# Mutations at the interface between a nanobody and Streptomyces PqqD

The binding site on coenzyme PQQ synthesis protein D (PqqD) from Streptomyces mixes two kinds of chemistry. Aliphatic side chains from neighboring helices form a nonpolar groove, while aspartates and glutamates line its border and an adjoining loop. A binder has to cover the nonpolar surface without stripping water from carboxylates that it cannot pair.

Target sequence: MAAPHPFGPEAVPRRSMSARMRKFRGKLIVANGPHAVELDEIGTFVFKRVDGQATVQGIAEQLAAEYDVSVQVAAEDIGELLADLAGSGVVEATAP

Starting binder, a 124-residue nanobody (VHH): EVQLVESGGGLVRAGGSLRLSCAASLRTYFARFYTRGWFRQDPGKEREFVAAIRWGDGSTSYPDSVKGRFTISKDNARNAVYLQMNNLKPEDTAVYYCAVKIIRRGGAGEYAYWGQGTQVTVSS

Computed backbone of the complex, before any changes:
């Protein structure tokens, strides 16, 4: 089910300069032009930490400290979200 | 928006079986952060926990009232959970709801997303 993507544990994601955020009905919506993604509580936690400095592994460690999942599970799920957000132009990987 | 859709309810004689299904209609990025559960409710009463399955490791839990008779299972590919209900009794009559809870450290949390429910009626 996991497609290949650039957001492995050592990847450093950053927000696209064109990305916009807004809150709607208590949920965070992130968008780039016509491409919008609604984020739940966990997706919001992750997106707030996408800053071009933290690695996927680092974000996963923070997520595992808050939720009862392993760091490995967190990192895998973060990678899948970021790949979809990258497909929508909301995030991008930086060079390591 | 998360939508949970239950199916498989109906009328069955005591001693019979039913299998309930619950499908999610949207992609969930963090499915392994969730526990899926089944609850039931008679009119005018509080909802009663029936079964739960932790998505990540498949561990299950049941109250004594259904243990040994009900089995929860999951299908990762379809993002669905099932409740196999065997040896049904009239007191199992209720509306059955599926639900989703996020697993926080320390075990605390509430079921945040609920289906519309499916009626199960067990006649004597």
């Amino acid at each position: 089910m996991a497609a290949p993507h650039p957001f492995g544990p050592e990847a450093v994601p950053r927000r696209s300069m064109s990305a916009r955020m807004r809150k709607f009905r208590g949920k965070l919506i992130v968008a780039n032009g016509p491409h919008a993604v609604e984020l739940d509580e966990i997706g919001t936690f992750v997106f707030k930490r996408v800053d071009g400095q933290a690695t996927v592994q680092g974000i996963a460690e923070q997520l595992a400290a808050e939720y009862d999942v392993s760091v490995q599970v967190a990192a895998e799920d973060i990678g899948e979200l970021l790949a979809d957000l990258a497909g929508s132009g909301v995030v991008e990987a930086t060079a390591p | 928006e998360v939508q949970l859709v239950e199916s498989g309810g109906g009328l069955v004689r005591a001693g019979g079986s039913l299998r309930l299904s619950c499908a999610a209609s949207l992609r969930t990025y963090f499915a392994r952060f969730y526990t899926r559960g089944w609850f039931r409710q008679d009119p005018g009463k509080e909802r009663e926990f029936v079964a739960a399955i932790r998505w990540g490791d498949g561990s299950t839990s049941y109250p004594d009232s259904v243990k040994g008779r009900f089995t929860i299972s999951k299908d990762n590919a379809r993002n669905a959970v099932y409740l196999q209900m065997n040896n049904l009794k009239p007191e199992d009559t209720a509306v059955y709801y599926c639900a989703v809870k996020i697993i926080r450290r320390g075990g605390a949390g509430e079921y945040a997303y609920w289906g519309q429910g499916t009626q199960v009626t067990v006649s004597s």

Numbering is sequential along each chain and follows no antibody scheme. All structures are computed, and every effect comes from comparing predicted interfaces, with nothing measured. Each mutant is made from, and compared with, the parent sequence, meaning the best design up to that point. Mutations are always in the binder.

## The helical groove and its acidic border

The first mutant changes phenylalanine 30 to leucine. In CDR1 of the parent sequence, Phe30 lies in the groove against the target's Ile42, Gly43, Val46, Asp77, Ile78 and Leu81. The mutation is computed to be unfavorable, and the binder can no longer be placed reliably. Leucine is nonpolar but smaller, so it probably cannot fill the space as the flat ring does.

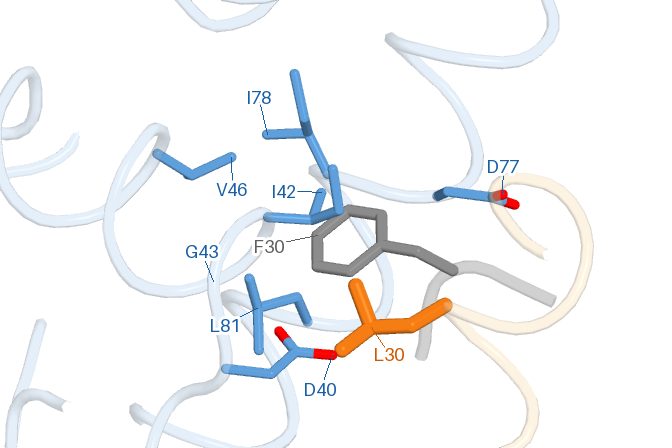
Phenylalanine 30 to leucine near target Ile42, Val46 and Leu81, with the old side chain in gray, the new one in orange and target residues in blue. Throughout, dashed lines are the polar contacts of just the one model drawn; some don't hold up in repeat predictions, and the text doesn't count them.

Changing phenylalanine 30 to tyrosine adds a hydroxyl to the same ring between the target's helices. This mutant ranks lower. Tyr30 loses the groove contacts and only grazes target Asp40, while the binder's Tyr29 shifts its packing from Asp84 to Asp77 and its Arg32 gains a salt bridge to Glu80. The groove seems to have no room or polar partner for the hydroxyl.

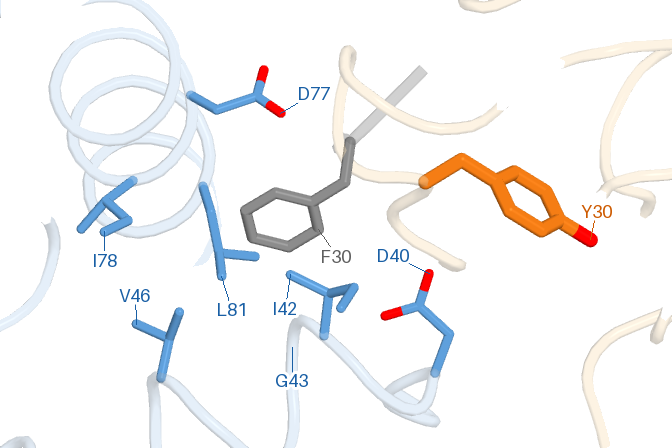
Phenylalanine 30 to tyrosine, with target Asp40, Ile42, Val46 and Leu81.

In CDR2, arginine 54 to glutamate replaces a residue that forms a salt bridge with target Asp68 and a hydrogen bond to its backbone. The change is predicted to destabilize the complex. Glu54 finds no lasting partner, and the binder's Ile103 stops resting against Asp68. An attraction has probably given way to repulsion between carboxylates.

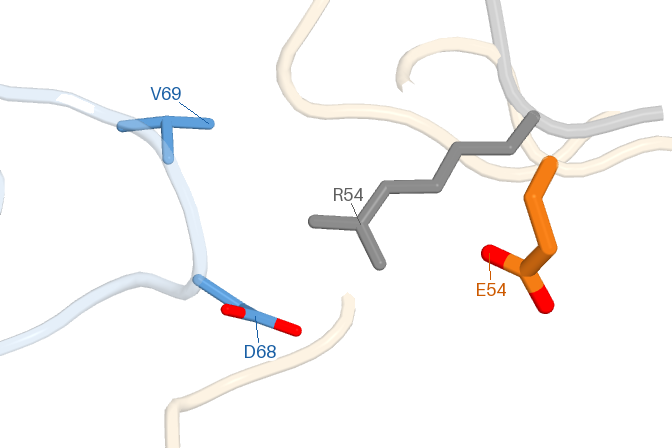
Arginine 54 to glutamate beside target Asp68 and Val69.

Phenylalanine 30 to isoleucine is next combined with phenylalanine 33 to proline. Phe30 occupies the groove, and Phe33 meets the target's Ile42, Leu63, Tyr67, Val69, Ala74 and Asp77. The double mutant ranks far lower and has no dependable binding mode. Losing both rings presumably empties much of the nonpolar interface, though this mutant cannot separate the two effects.

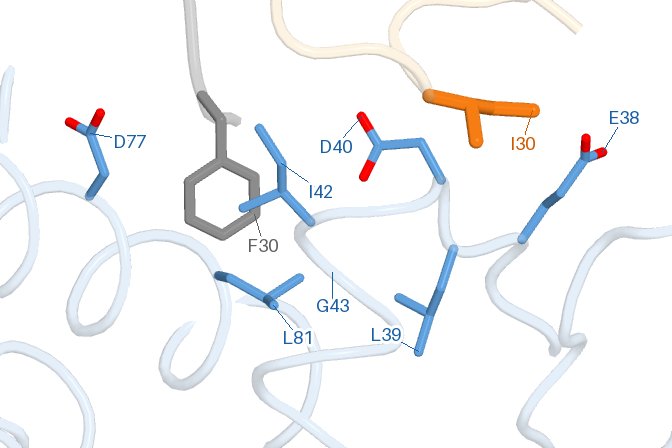
Phenylalanine 30 to isoleucine, overlaid on the parent's pose, near target Ile42, Gly43 and Leu81.

Another pair joins tyrosine 29 to methionine with arginine 104 to tryptophan. Tyr29 lies against target Leu81 and Asp84 and hydrogen-bonds to the latter, while Arg104 in CDR3 pairs with Glu41 and leans on Tyr67. Together the mutations are computed to be strongly unfavorable. The predicted placement is too uncertain for contacts to be assigned, and the lost ring, the lost charge or the added bulk could each contribute.

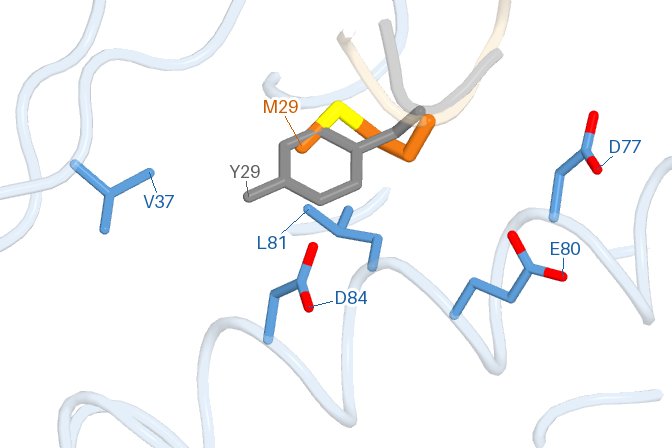
Tyrosine 29 to methionine near target Glu80, Leu81 and Asp84.

Tyrosine 29 to phenylalanine removes only the hydroxyl from the residue that covers Leu81 and bonds to Asp84. This mutation is predicted to stabilize the complex and enters the parent sequence. Phe29 rests against the target's Glu80, Leu81 and Asp84. The binder's Thr28 gains a hydrogen bond to Asp40, while its Tyr34 loses one and its Arg27 gives up a salt bridge to Asp84. The gain may come from a small resettling of CDR1 more than from the missing hydroxyl itself.

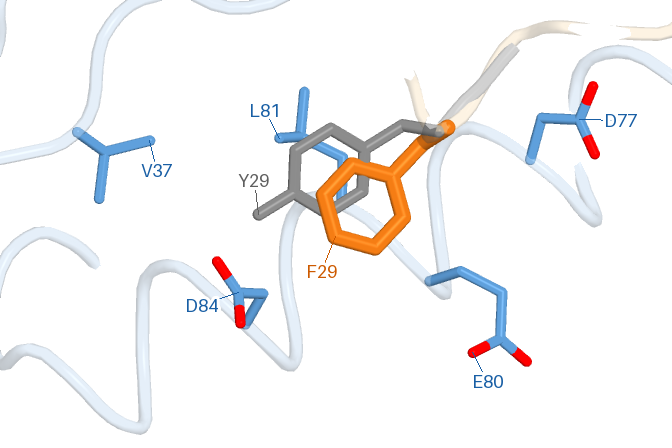
Tyrosine 29 to phenylalanine against target Glu80, Leu81 and Asp84.

## The Asp68 loop and the CDR1 rings

In CDR3, isoleucine 103 to serine is paired with glycine 107 to aspartate. Ile103 touches target Asp68 and shares a backbone hydrogen bond with it, whereas Gly107 has no regular contact with the target. The mutant ranks higher, and both mutations are carried forward. Ser103 keeps the backbone bond, Asp107 stays clear of the target, and the binder's Arg54 loses its bond to the Asp68 backbone. A small polar residue may suit this acidic edge, but neither mutation can be credited alone.

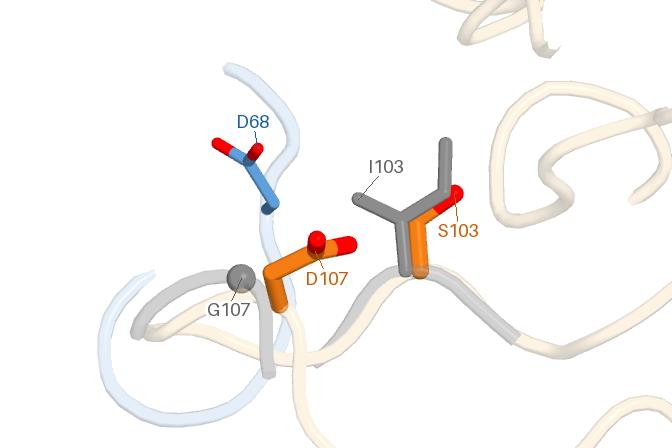
Isoleucine 103 to serine and glycine 107 to aspartate, shown with target Asp68.

Tyrosine 34 to asparagine alters a CDR1 residue that now only brushes the target's Asp40 and Ile42. The computed effect is strongly unfavorable, and no trustworthy pose remains. Such light contacts do not explain so large a loss. The ring may instead support the binder's own loops.

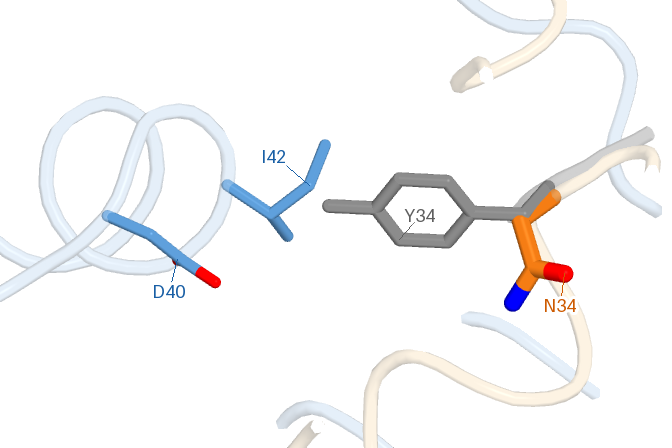
Tyrosine 34 to asparagine near target Asp40 and Ile42.

The next mutant combines phenylalanine 30 to histidine, in the groove, with tyrosine 34 to phenylalanine, at the fringe near Asp40. It is predicted to destabilize the complex greatly. His30 touches Ile42 and bonds through its backbone to Asp40 but leaves the rest of the groove, and Phe34 makes no persistent contact. The binder's Phe33 loses Tyr67, and new salt bridges from Arg32 to Glu80 and from Arg104 to Glu66 do not compensate. A polar ring in the nonpolar groove is a plausible cause, although the pair does not establish it.

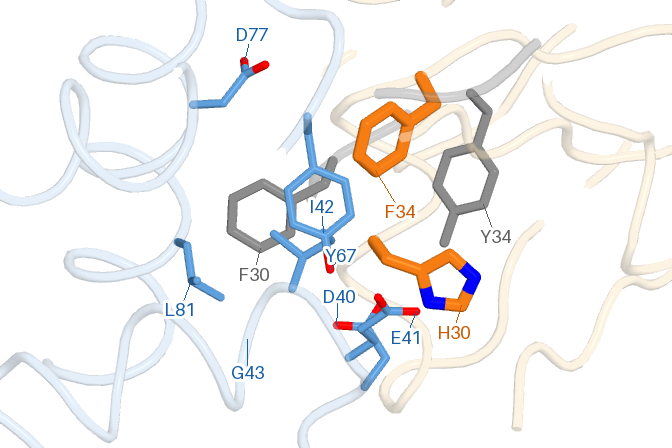
Phenylalanine 30 to histidine and tyrosine 34 to phenylalanine, with target Asp40, Ile42 and Leu81.

Phenylalanine 29 to tyrosine puts the hydroxyl back on the ring that lies over Glu80, Leu81 and Asp84. The ranking is essentially unchanged, and the parent sequence keeps Phe29. Tyr29 retains those contacts and regains its hydrogen bond to Asp84, which may only repay the cost of displacing water. The earlier preference for phenylalanine therefore seems to depend on the surrounding sequence.

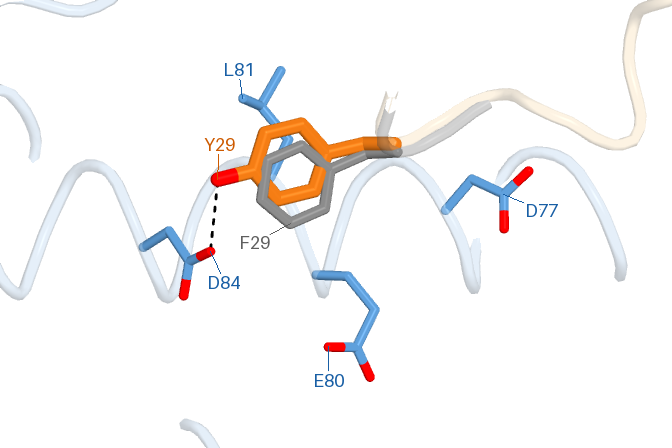
Phenylalanine 29 to tyrosine beside target Glu80, Leu81 and Asp84.

Phenylalanine 33 to proline, now made alone, removes the ring set among the target's Ile42, Leu63, Tyr67 and Val69. The mutant ranks far lower, with no well-defined position on the target. Proline probably leaves this pocket unfilled and may also distort CDR1. This mutation by itself could account for the large loss in the earlier pairing with isoleucine 30.

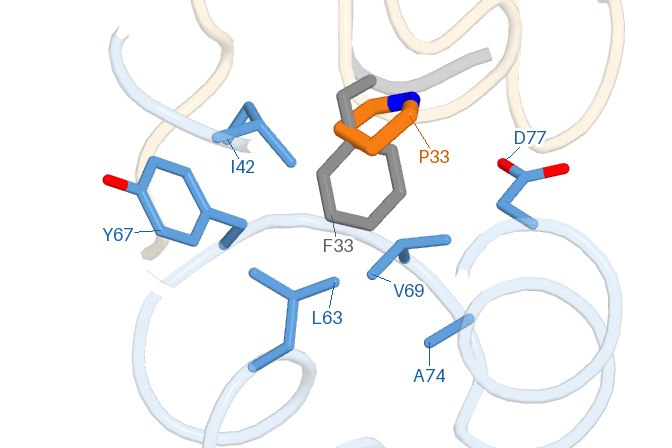
Phenylalanine 33 to proline among target Ile42, Leu63, Tyr67 and Val69.

## Around Val69 and Glu66

Glycine 56 to alanine adds a methyl group at a CDR2 position with no consistent target contact. The mutation is computed to be favorable, and Ala56 joins the parent sequence. It makes only glancing contact with target Val69. That small nonpolar touch may help, as may a less flexible loop, but the contacts alone explain little.

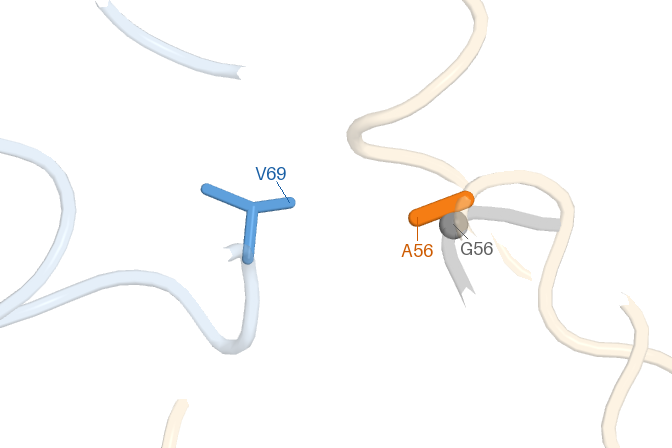
Glycine 56 to alanine near target Val69.

Arginine 105 to phenylalanine changes a CDR3 residue that by now runs along the target from Ala65 to Asp68. Arg105 hydrogen-bonds to the Ala64 backbone, pairs backbone to backbone with Glu66 and forms a salt bridge with Asp68. The mutant ranks lower. Phe105 still touches Glu66, Tyr67 and Asp68 but makes none of the polar bonds. A bulky ring on this acidic surface may pull the two backbones out of alignment.

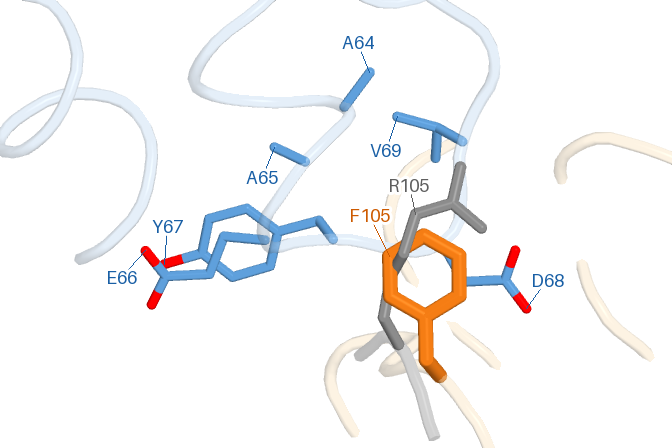
Arginine 105 to phenylalanine along target Ala64 to Val69.

## The Asp40 edge, the groove and the CDR3 backbone

Tyrosine 34 to phenylalanine, made on its own, trims the hydroxyl from the residue skimming Asp40 and Ile42. The computed effect is neutral, so Tyr34 stays. Phe34 has no sustained target contact, yet it is tolerated where asparagine is not, which supports a structural role for the ring. It also points to histidine 30 as the likely source of the loss when the two were combined.

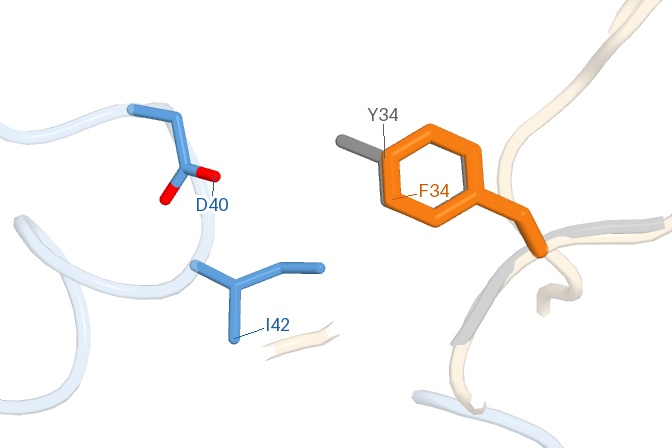
Tyrosine 34 to phenylalanine near target Asp40 and Ile42.

Phenylalanine 29 to methionine exchanges the ring over Glu80, Leu81 and Asp84 for a flexible chain. This is predicted to destabilize the complex. Met29 keeps Leu81 and Asp84 but loses Glu80, and the neighboring Phe30 loses target Ile78. Either aromatic residue at position 29 probably covers the helix better and helps seat Phe30.

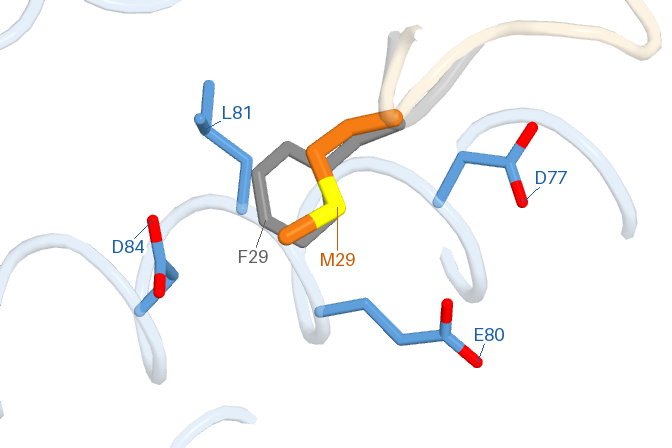
Phenylalanine 29 to methionine against target Glu80, Leu81 and Asp84.

Phenylalanine 33 to tryptophan and serine 103 to tyrosine enlarge two residues at once, one in the pocket by Leu63 and Tyr67 and one bonded through its backbone to Asp68. The pair is computed to be highly unfavorable, and the binder's position becomes uncertain. Crowding at either site is possible, and neither mutation is isolated.

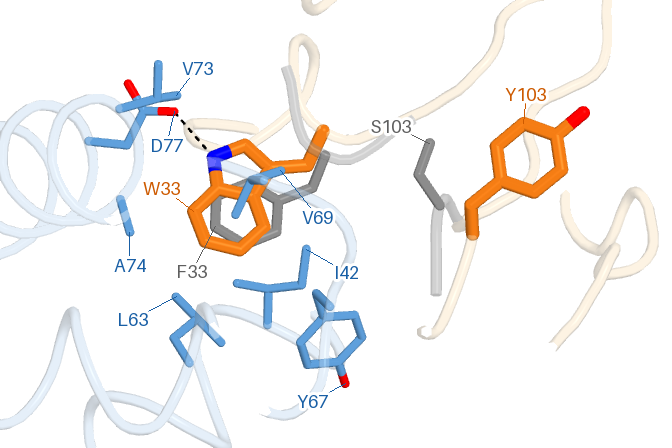
Phenylalanine 33 to tryptophan and serine 103 to tyrosine, with target Ile42, Leu63, Tyr67 and Val69.

Phenylalanine 30 to glutamine accompanies serine 103 to aspartate, altering both the groove ring and the backbone partner of Asp68. This mutant ranks far lower. Gln30 touches Asp40, Ile42 and Leu81 and bonds through its backbone to Asp40, but no longer reaches Val46 or Ile78. The binder's Phe29 loses Glu80 and Leu81, and its Leu26 comes against Glu38 and Asp40, suggesting a displaced CDR1. Asp103 keeps the backbone bond but brings a negative charge near Asp68, so both mutations may contribute.

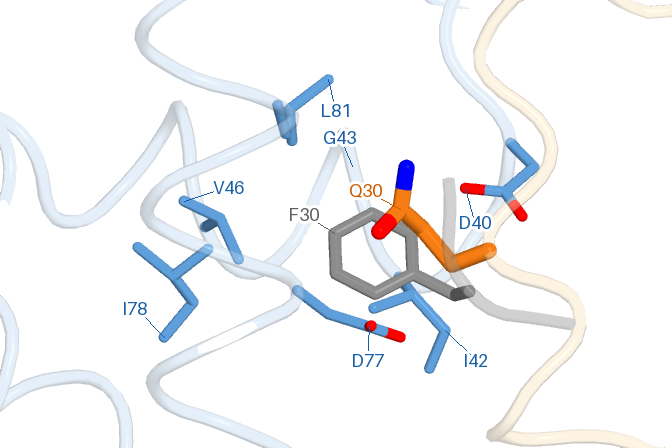
Phenylalanine 30 to glutamine, with target Asp40, Ile42, Val46 and Leu81.

Arginine 105 to alanine removes the side chain that reaches the Ala64 backbone and the Asp68 carboxylate. The mutant ranks level with the parent sequence, which retains Arg105. Ala105 contacts only Glu66, but preserves the backbone hydrogen bond with it. Since phenylalanine loses that bond and ranks lower, backbone pairing appears to matter more here than the exposed salt bridge.

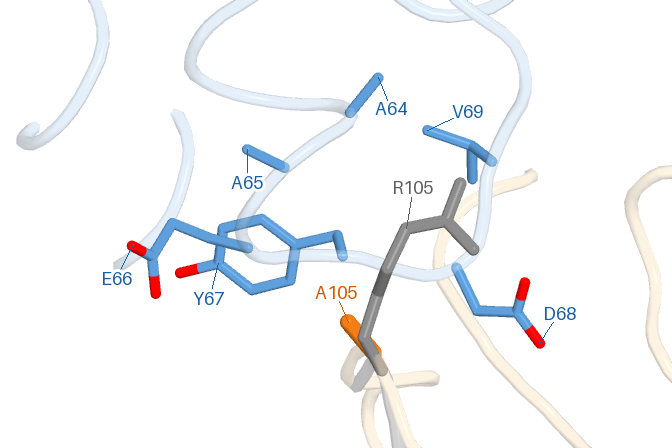
Arginine 105 to alanine along target Ala64 to Val69.

## The interface as a whole

The best design carries tyrosine 29 to phenylalanine, glycine 56 to alanine, isoleucine 103 to serine and glycine 107 to aspartate. It ranks far higher than the starting binder, and its interface is predicted with confidence.

Final sequence: EVQLVESGGGLVRAGGSLRLSCAASLRTFFARFYTRGWFRQDPGKEREFVAAIRWADGSTSYPDSVKGRFTISKDNARNAVYLQMNNLKPEDTAVYYCAVKISRRGDAGEYAYWGQGTQVTVSS

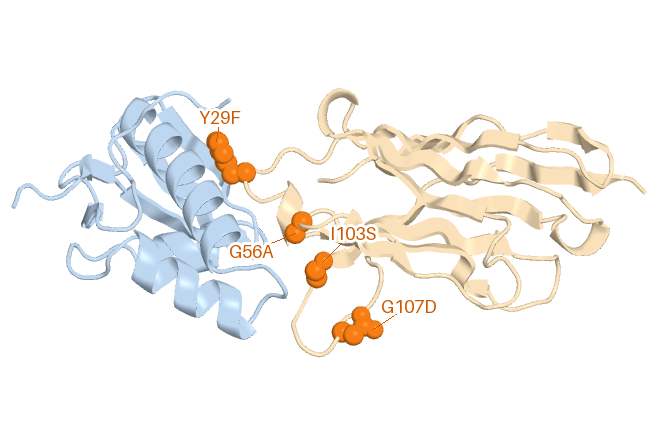
The final complex, with the target in pale blue, the binder in pale orange and side chains that differ from the start as orange spheres.

The predictions favor an interface built on the aromatic residues of CDR1. Binder position 30 calls for phenylalanine in the groove of Ile42, Val46, Ile78 and Leu81, where every replacement tried, alone or paired, ranks lower. Phenylalanine is also favored at 33, against Leu63, Tyr67 and Val69, though fewer alternatives are tested. Either phenylalanine or tyrosine serves at 29, over Leu81, and at 34, where the ring seems to support the binder itself.

Along the acidic border, the predictions favor arginine at 54, facing Asp68. The salt bridges from Arg32 to Glu76 and Asp77 and from Arg104 to Glu41 are present in the best design, but are not tested individually. CDR3 appears to need backbone pairing from 103 to Asp68 and from 105 to Glu66, which serine at 103 and arginine or alanine at 105 allow. Alanine is preferred to glycine at 56. The changes to avoid, by these predictions, are smaller or polar residues in the groove, loss of the ring at 29 or 34, proline at 33, a carboxylate at 54 and a bulky ring at 105.